Reading the binding surface of ModD, one change at a time

The target is ModD, a putative pyrophosphorylase from bacteria, and the sequence shown may be one domain of it. The surface the binder covers is largely greasy, built from helices and loops and rich in aromatic side chains, with acidic residues scattered among them. The binder is a small bundle of three helices. Its first helix does most of the touching, the second leans on an aromatic loop, and the third sits near the edge.

Every structure here is modelled, and each effect on binding is a computed judgement, taken from how a structure prediction model rated the interface, not a laboratory measurement.

Target sequence: MRLSDHELWEYIREDIPYFDLTTHLLDSKVQNKQAVLKIKTREDIVVACIEEAARIGELLGCRATYEIRSGSLIKEGSSFLELQGDAKTLHQAWRVTQILLEYSCGMATAAHKMVQEVKEVNAKCEIFVTRKSFPFAKHFVMRSLVSAGVLPHRLGLSESVLIFDNHRALYDTQDEFEAAIPEIKERCVEKKLVIESDSLEDAQKMLSLGADVIQMDKTTPEKLQQLVEYKNKYYPAAKIIAAGGINRRNAKEYAATGIDAIVTSSLYSAGLCDLTSTFQTL

Starting binder sequence: GDDELEAKRFIALLMYIQVLKAKRETGKITEEQVEEFLQEISRMLENGASVEEMARYFREFLARVLS

Modelled complex:
Amino acid sequence: MRLSDHELWEYIREDIPYFDLTTHLLDSKVQNKQAVLKIKTREDIVVACIEEAARIGELLGCRATYEIRSGSLIKEGSSFLELQGDAKTLHQAWRVTQILLEYSCGMATAAHKMVQEVKEVNAKCEIFVTRKSFPFAKHFVMRSLVSAGVLPHRLGLSESVLIFDNHRALYDTQDEFEAAIPEIKERCVEKKLVIESDSLEDAQKMLSLGADVIQMDKTTPEKLQQLVEYKNKYYPAAKIIAAGGINRRNAKEYAATGIDAIVTSSLYSAGLCDLTSTFQTL
Amino acid sequence: GDDELEAKRFIALLMYIQVLKAKRETGKITEEQVEEFLQEISRMLENGASVEEMARYFREFLARVLS
Repeated sequence: MRLSDHELWEYIREDIPYFDLTTHLLDSKVQNKQAVLKIKTREDIVVACIEEAARIGELLGCRATYEIRSGSLIKEGSSFLELQGDAKTLHQAWRVTQILLEYSCGMATAAHKMVQEVKEVNAKCEIFVTRKSFPFAKHFVMRSLVSAGVLPHRLGLSESVLIFDNHRALYDTQDEFEAAIPEIKERCVEKKLVIESDSLEDAQKMLSLGADVIQMDKTTPEKLQQLVEYKNKYYPAAKIIAAGGINRRNAKEYAATGIDAIVTSSLYSAGLCDLTSTFQTL
Repeated sequence: GDDELEAKRFIALLMYIQVLKAKRETGKITEEQVEEFLQEISRMLENGASVEEMARYFREFLARVLS
């Protein structure tokens, strides 16, 4: 990731207001000394966006060194990014790189744990992440999560035909909508027909009409299990996806129903992982 | 341009992360206040706010919630 505006980097250095007493103390005693900062983890983490963090350190005037690539699992106590420069510049680079890594690695670690927990009860179940509700740097967030083994949900509308309730509303009656599905399916020569549903009866009907994938919205695990049993018996080539309110706390319960994937937006707000740093003058 | 907007979005992400960090370190920031921050910064980005305007809001927000 390139931050291409010199003005942007001036604002990062001077106007990011997360201030601490350490900056003041450094300014008086060690300002011109060369120093090394090492970023370490206090917990087992999956590393994400270390390449971006290192590049940001370089753009801020430090030399950055790392041997671990994004996607790697590292143990508590491991050092994984080293920055070197004059003390004032190093402190500024540390402020940006550590908070960025706490966030990116926090998301990636949570994603990895969710994958492990889901795969324990359903080895085929994938985790899809949606970009829909995140207002900031969506590509950065998605890259962080993909590093941990989750997949983007709907990599663009061009890869599937997805029918929601608001698409259904284009039809005058439910019968007209249902009559259109076989024609829509026939037109989906190279793409899967995905239909969102919120009831067992509707989902069963959509399967009978040719849906390749049913995405159940905010549906209980009990109803999902019933749908999976019906699908396995009558439409074994079809897939069932669950969405709506699914997070690490309940993901295993959803996965245990035998569904093929979970859609979640909870991982971008998973919180920060616990990083620390050491600072040594040279 | 598109580069300027992407840069603003990245700065907003850093502000958001700092709010999360302040919440963890102080315990003084509620989930509702984090959501308030997210909504207002998103609105400011959509309305073309400058980095200086976003930084002013960020500082005022932190001063209010950490007081």

The starting binder is the first reference. Each design alters the current reference, and a change is carried forward only if it is predicted to improve binding.

What happens if Y16, in the middle of helix 1, loses its hydroxyl through Y16F?

Result: the change is predicted to be harmful, and Y16 stays. Both rings rest on the target's Y103, F134 and F136, so the direct contacts do not explain the drop. Nearby, the binder's L14 loses its contact with the target's V96. The missing hydroxyl may matter, but no hydrogen bond is seen to prove it.

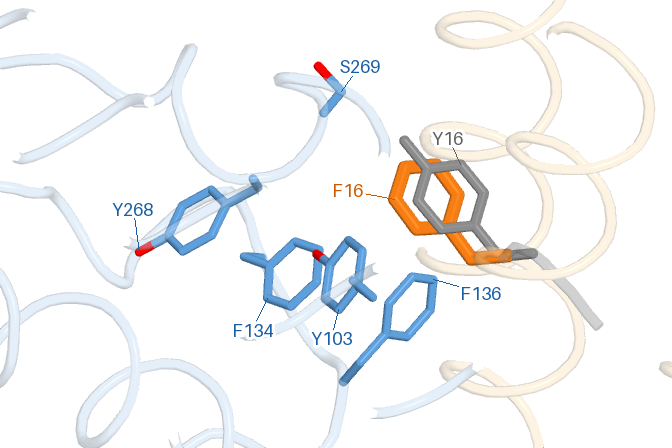
Y16F beside the target's Y103, F134 and F136, with the old side chain in gray, the new one in orange and the target's residues in blue. Throughout, dashed lines are the polar contacts of just the one model drawn; the text follows the consensus of the predictions, so the two can differ.

Could L14, also on helix 1, be replaced by a much larger aromatic, L14W?

Result: computed binding goes down, so the reference is unchanged. L14 sits against the target's I12, V96 and I99, all greasy partners for a greasy side chain. The model finds no dependable position for W14. Tryptophan is probably too big for this spot.

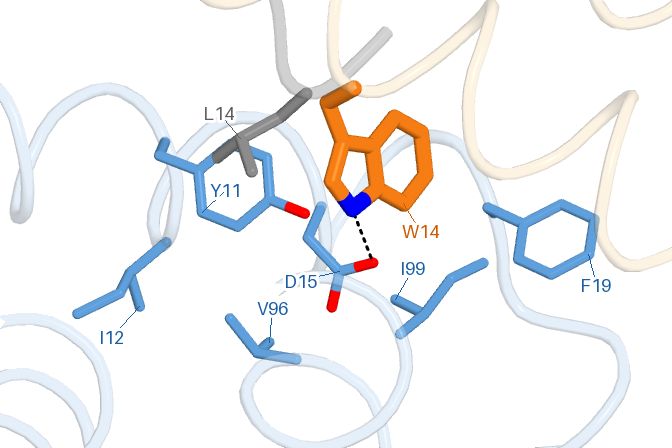
L14W near the target's I12, V96 and I99.

What does L13F do, swapping leucine for phenylalanine one position earlier?

Result: it is predicted to be very harmful, and L13 remains. The leucine nestles among the target's Y103, F134, F136 and F140. Although F13 would add another ring to an aromatic neighborhood, its placement is uncertain in the model. A likely reason is that the space suits leucine's size and shape better.

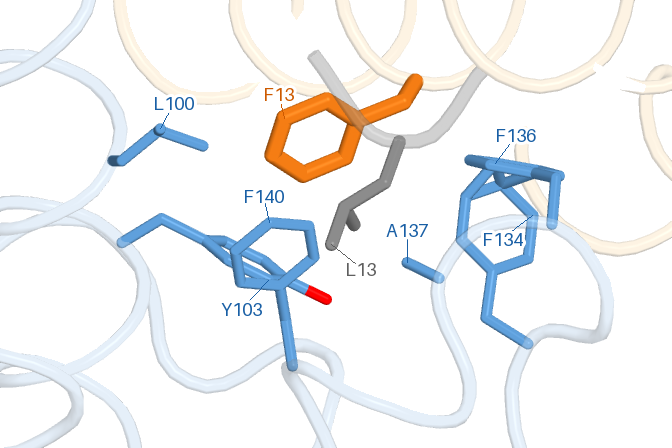
L13F among the target's Y103, F134, F136 and F140.

On helix 3, what if the charged E52 becomes an aromatic residue, E52Y?

Result: computed binding falls, and E52 is kept. The glutamate only grazes the target's Y11, and the tyrosine makes no lasting contact at all. Elsewhere, the binder's A7 gains a contact with the target's L3, which evidently does not compensate. The contacts leave the cause open.

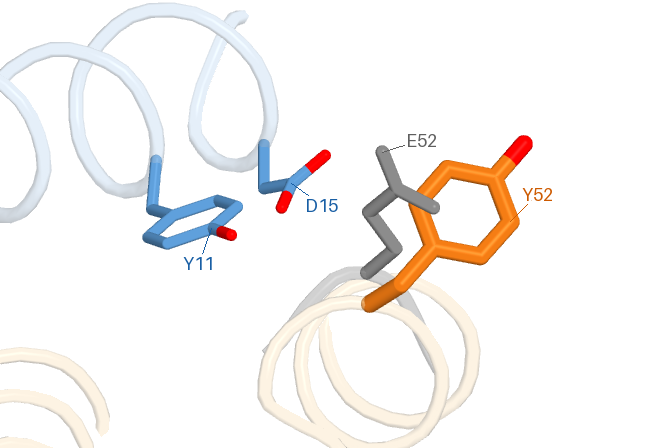
E52Y near the target's Y11 and D15.

F10 lies toward the start of helix 1. How does the larger ring of F10W fare there?

Result: the change is predicted to be harmful, so F10 stays in the reference. F10 touches the target's L3, I56 and L100. W10 keeps L3 and L100 and reaches F140, but lets go of I56, while the binder's L14 loses V96. The extra bulk may fit poorly here.

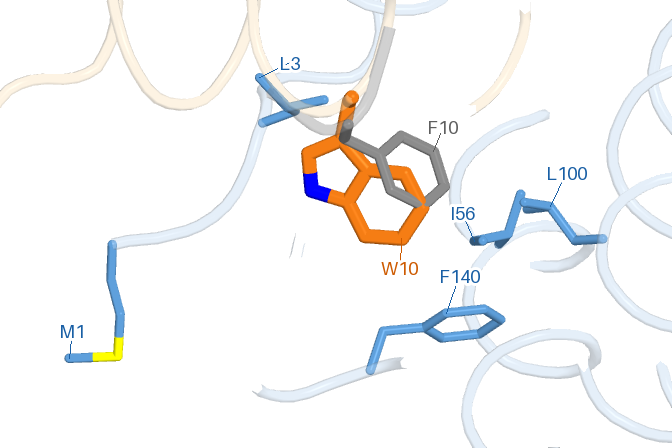
F10W near the target's L3, I56, L100 and F140.

Helix 2 meets the target's F136 through I41. Would a broad aromatic, I41W, serve there?

Result: computed binding goes down, and I41 is retained. The isoleucine rests against F136, whereas the model cannot settle where W41 goes. Tryptophan can stack on phenylalanine in principle, but here its size is probably a burden.

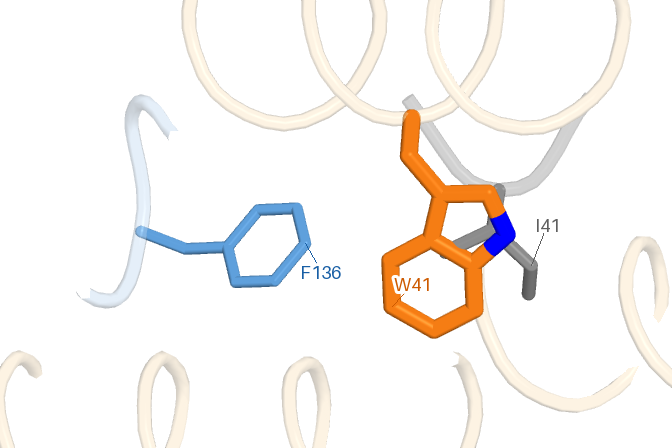
I41W facing the target's F136.

S42, next door on helix 2, is small and polar. Does removing its hydroxyl with S42A matter?

Result: the change looks neutral, so the reference is left as it was. Serine and alanine both sit against the target's P135. Proline's side chain offers no hydrogen-bonding partner, which may be why the hydroxyl is not missed.

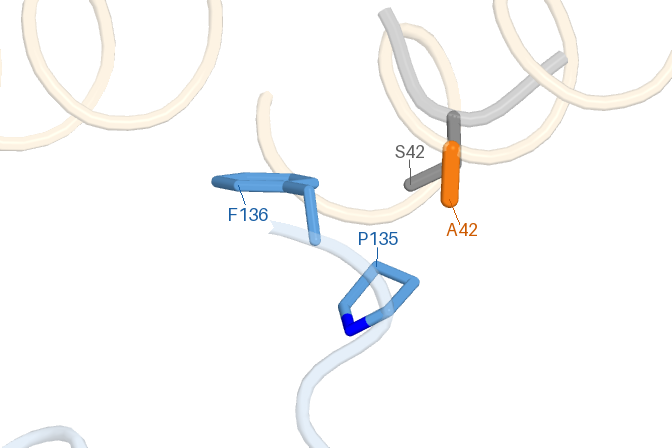
S42A beside the target's P135 and F136.

Back at position 10, what if the greasy ring gives way to a negative charge, F10D?

Result: computed binding drops, and F10 stays. The contacts with the target's L3, I56 and L100 are replaced by a side chain with no reliable placement. Aspartate prefers water to greasy neighbors, so a charge here probably costs more than it returns.

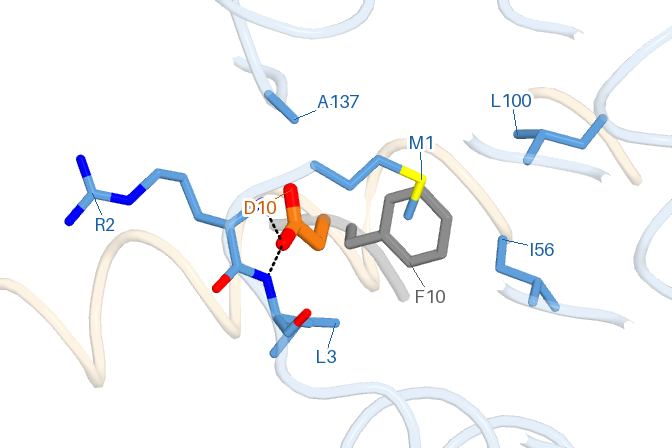
F10D near the target's L3, I56 and L100.

How much of the Y16 side chain is needed? Y16A cuts it back to a single methyl group.

Result: this is predicted to be very harmful, and the tyrosine stays. Y16 covers the target's Y103, F134 and F136, while A16 has no well-defined contact with them. Losing the whole ring likely leaves aromatic surface poorly covered, and the predicted penalty is larger than for Y16F.

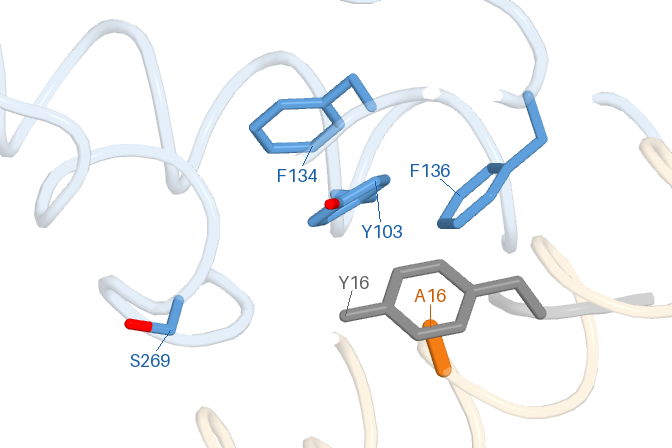
Y16A beside the target's Y103, F134 and F136.

A12 is already small. Can it shrink further, with A12G?

Result: the swap is predicted to be harmless, with no real gain, so A12 is kept. Alanine rests on the target's F136, and glycine only brushes it. The methyl group is a small piece of greasy surface, and its loss appears to cost little.

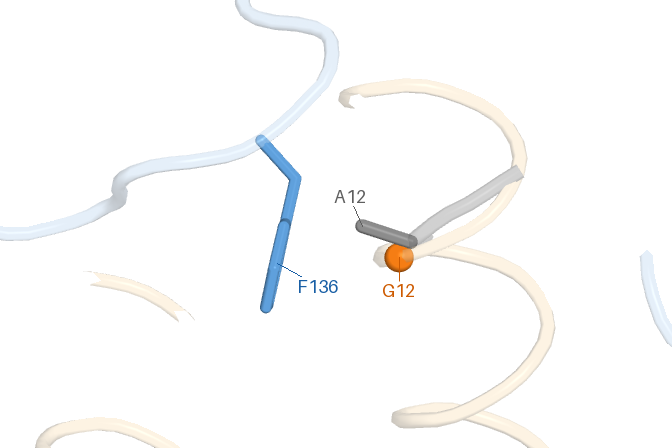
A12G next to the target's F136.

Further along helix 1, does L20 tolerate a ring in its place, L20F?

Result: computed binding goes down, and L20 remains. The leucine bridges the target's Y103 and L272. For F20, the model offers no trustworthy arrangement, so its contacts cannot be compared in detail. The larger, flatter side chain may simply not suit this position.

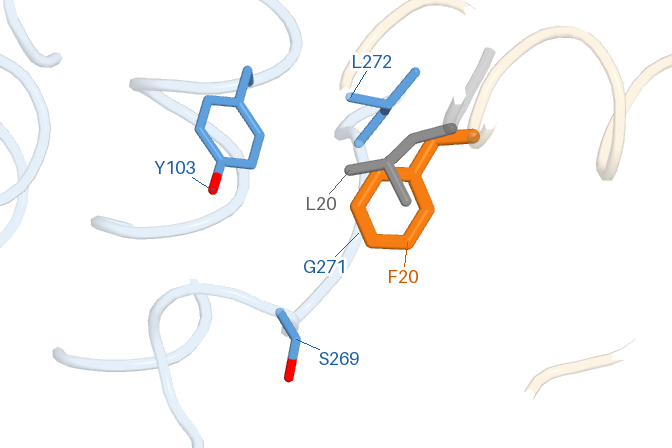
L20F near the target's Y103 and L272.

I17 faces the target from helix 1. What does trimming it to alanine, I17A, do?

Result: the change is predicted to be helpful, and A17 joins the reference. I17 touches the target's I99, L100 and Y103; A17 keeps I99 and Y103 but gives up L100. Around it, the binder's I11 gains the target's I16, K21 packs against E102, and L14 loses V96. A smaller side chain may ease crowding and let its neighbors settle.

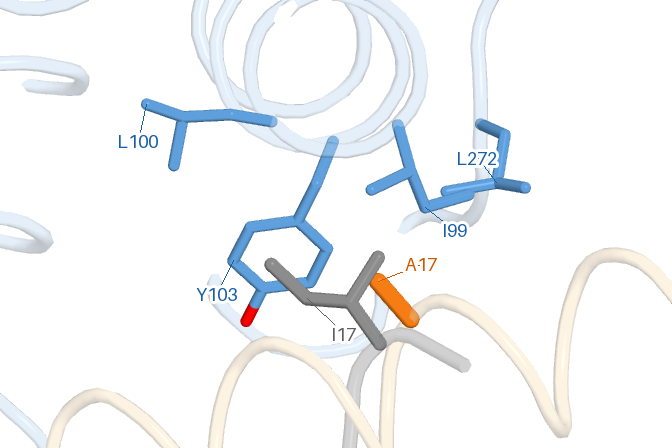
I17A near the target's I99, L100 and Y103.

With A17 in place, what if the neutral Q18 becomes a positively charged arginine, Q18R?

Result: computed binding goes up, and R18 is carried forward with A17. Q18 hydrogen-bonds to the backbone of the target's F19. R18 instead forms a salt bridge with D15, hydrogen bonds to Y11 and the backbone of R95, and packs against I99. Opposite charges attract, which plausibly explains much of the gain. Other contacts shift too: the binder's E6 gains a hydrogen bond to the backbone of H139, while L20 loses Y103.

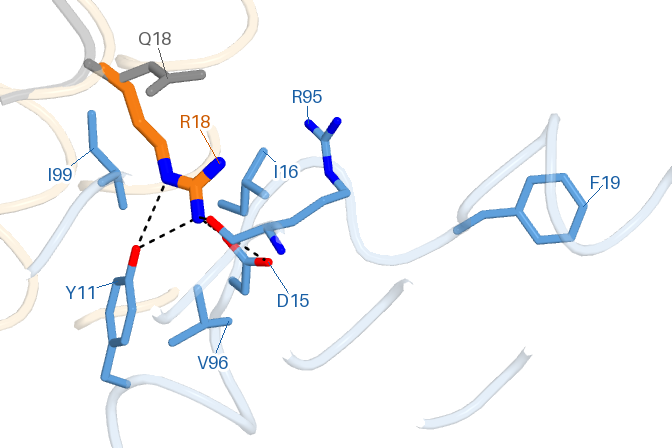
Q18R near the target's Y11, D15, R95 and I99.

Does position 14 accept a tyrosine in this updated reference, L14Y?

Result: the change is predicted to be harmful, so L14 stays. In this reference L14 touches the target's Y11; Y14 spreads over I12, D15, V96, I99 and L100. More contact does not mean better predicted binding here. The binder's E6 also loses its hydrogen bond to the backbone of K138, which may contribute, though the contacts do not settle it.

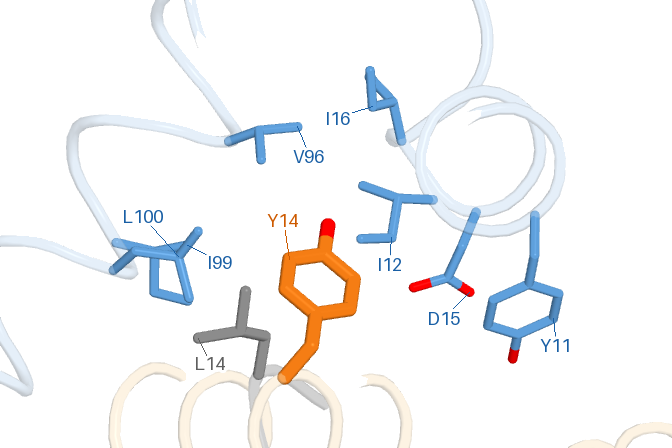
L14Y among the target's I12, D15, V96, I99 and L100.

Position 10 comes up again, now alongside A17 and R18. What happens when F10 becomes leucine, F10L?

Result: computed binding goes up, and L10 enters the reference. F10 touches the target's L3, E7, L8, Y11, L100 and F140; L10 keeps L3 and F140 and adds A137. The contact list alone does not explain an improvement. One inference is that leucine stays greasy while fitting with less strain than a bulky ring.

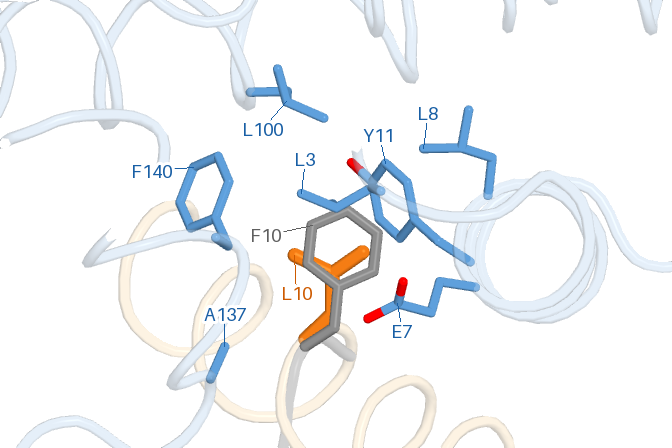
F10L near the target's L3, A137 and F140.

That last design, carrying F10L, I17A and Q18R, is the overall best, and its binding is predicted to be far better than that of the starting binder.

Final binder sequence: GDDELEAKRLIALLMYARVLKAKRETGKITEEQVEEFLQEISRMLENGASVEEMARYFREFLARVLS

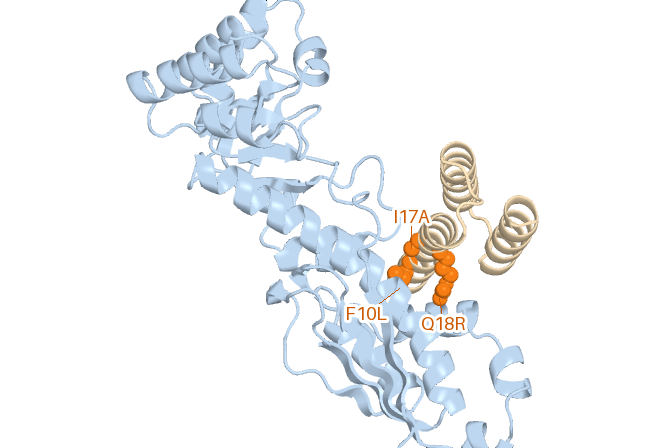
The whole final complex, with the target in pale blue, the binder in pale orange and the changed side chains at positions 10, 17 and 18 as orange spheres.

What does this target want from a binder? The predictions favor a first helix that carries most of the interface with well-fitted greasy side chains. Leucine is preferred at 13 over phenylalanine, at 14 over tryptophan or tyrosine, and at 20 over phenylalanine. Position 16 wants tyrosine: phenylalanine is predicted to be worse, and alanine much worse. Position 10 wants a greasy side chain of moderate size, with leucine favored over phenylalanine, though that comparison was made only with A17 and R18 present. Tryptophan and aspartate both did worse than phenylalanine there in the starting binder.

Position 17 favors small alanine over isoleucine, and position 18 favors arginine, which can pair with the target's D15. In the final model, K21 and R24 also form salt bridges with the target's E102, although neither was varied. On helix 2, isoleucine is favored over tryptophan at 41, facing F136, while 42 accepts serine or alanine. Position 12 tolerates alanine or glycine. On helix 3, glutamate is favored over tyrosine at 52, for reasons that remain unclear.

The main things to avoid, as the predictions have it, are oversized aromatics in snug greasy spots, a negative charge at position 10, and the assumption that more contacts must raise predicted binding.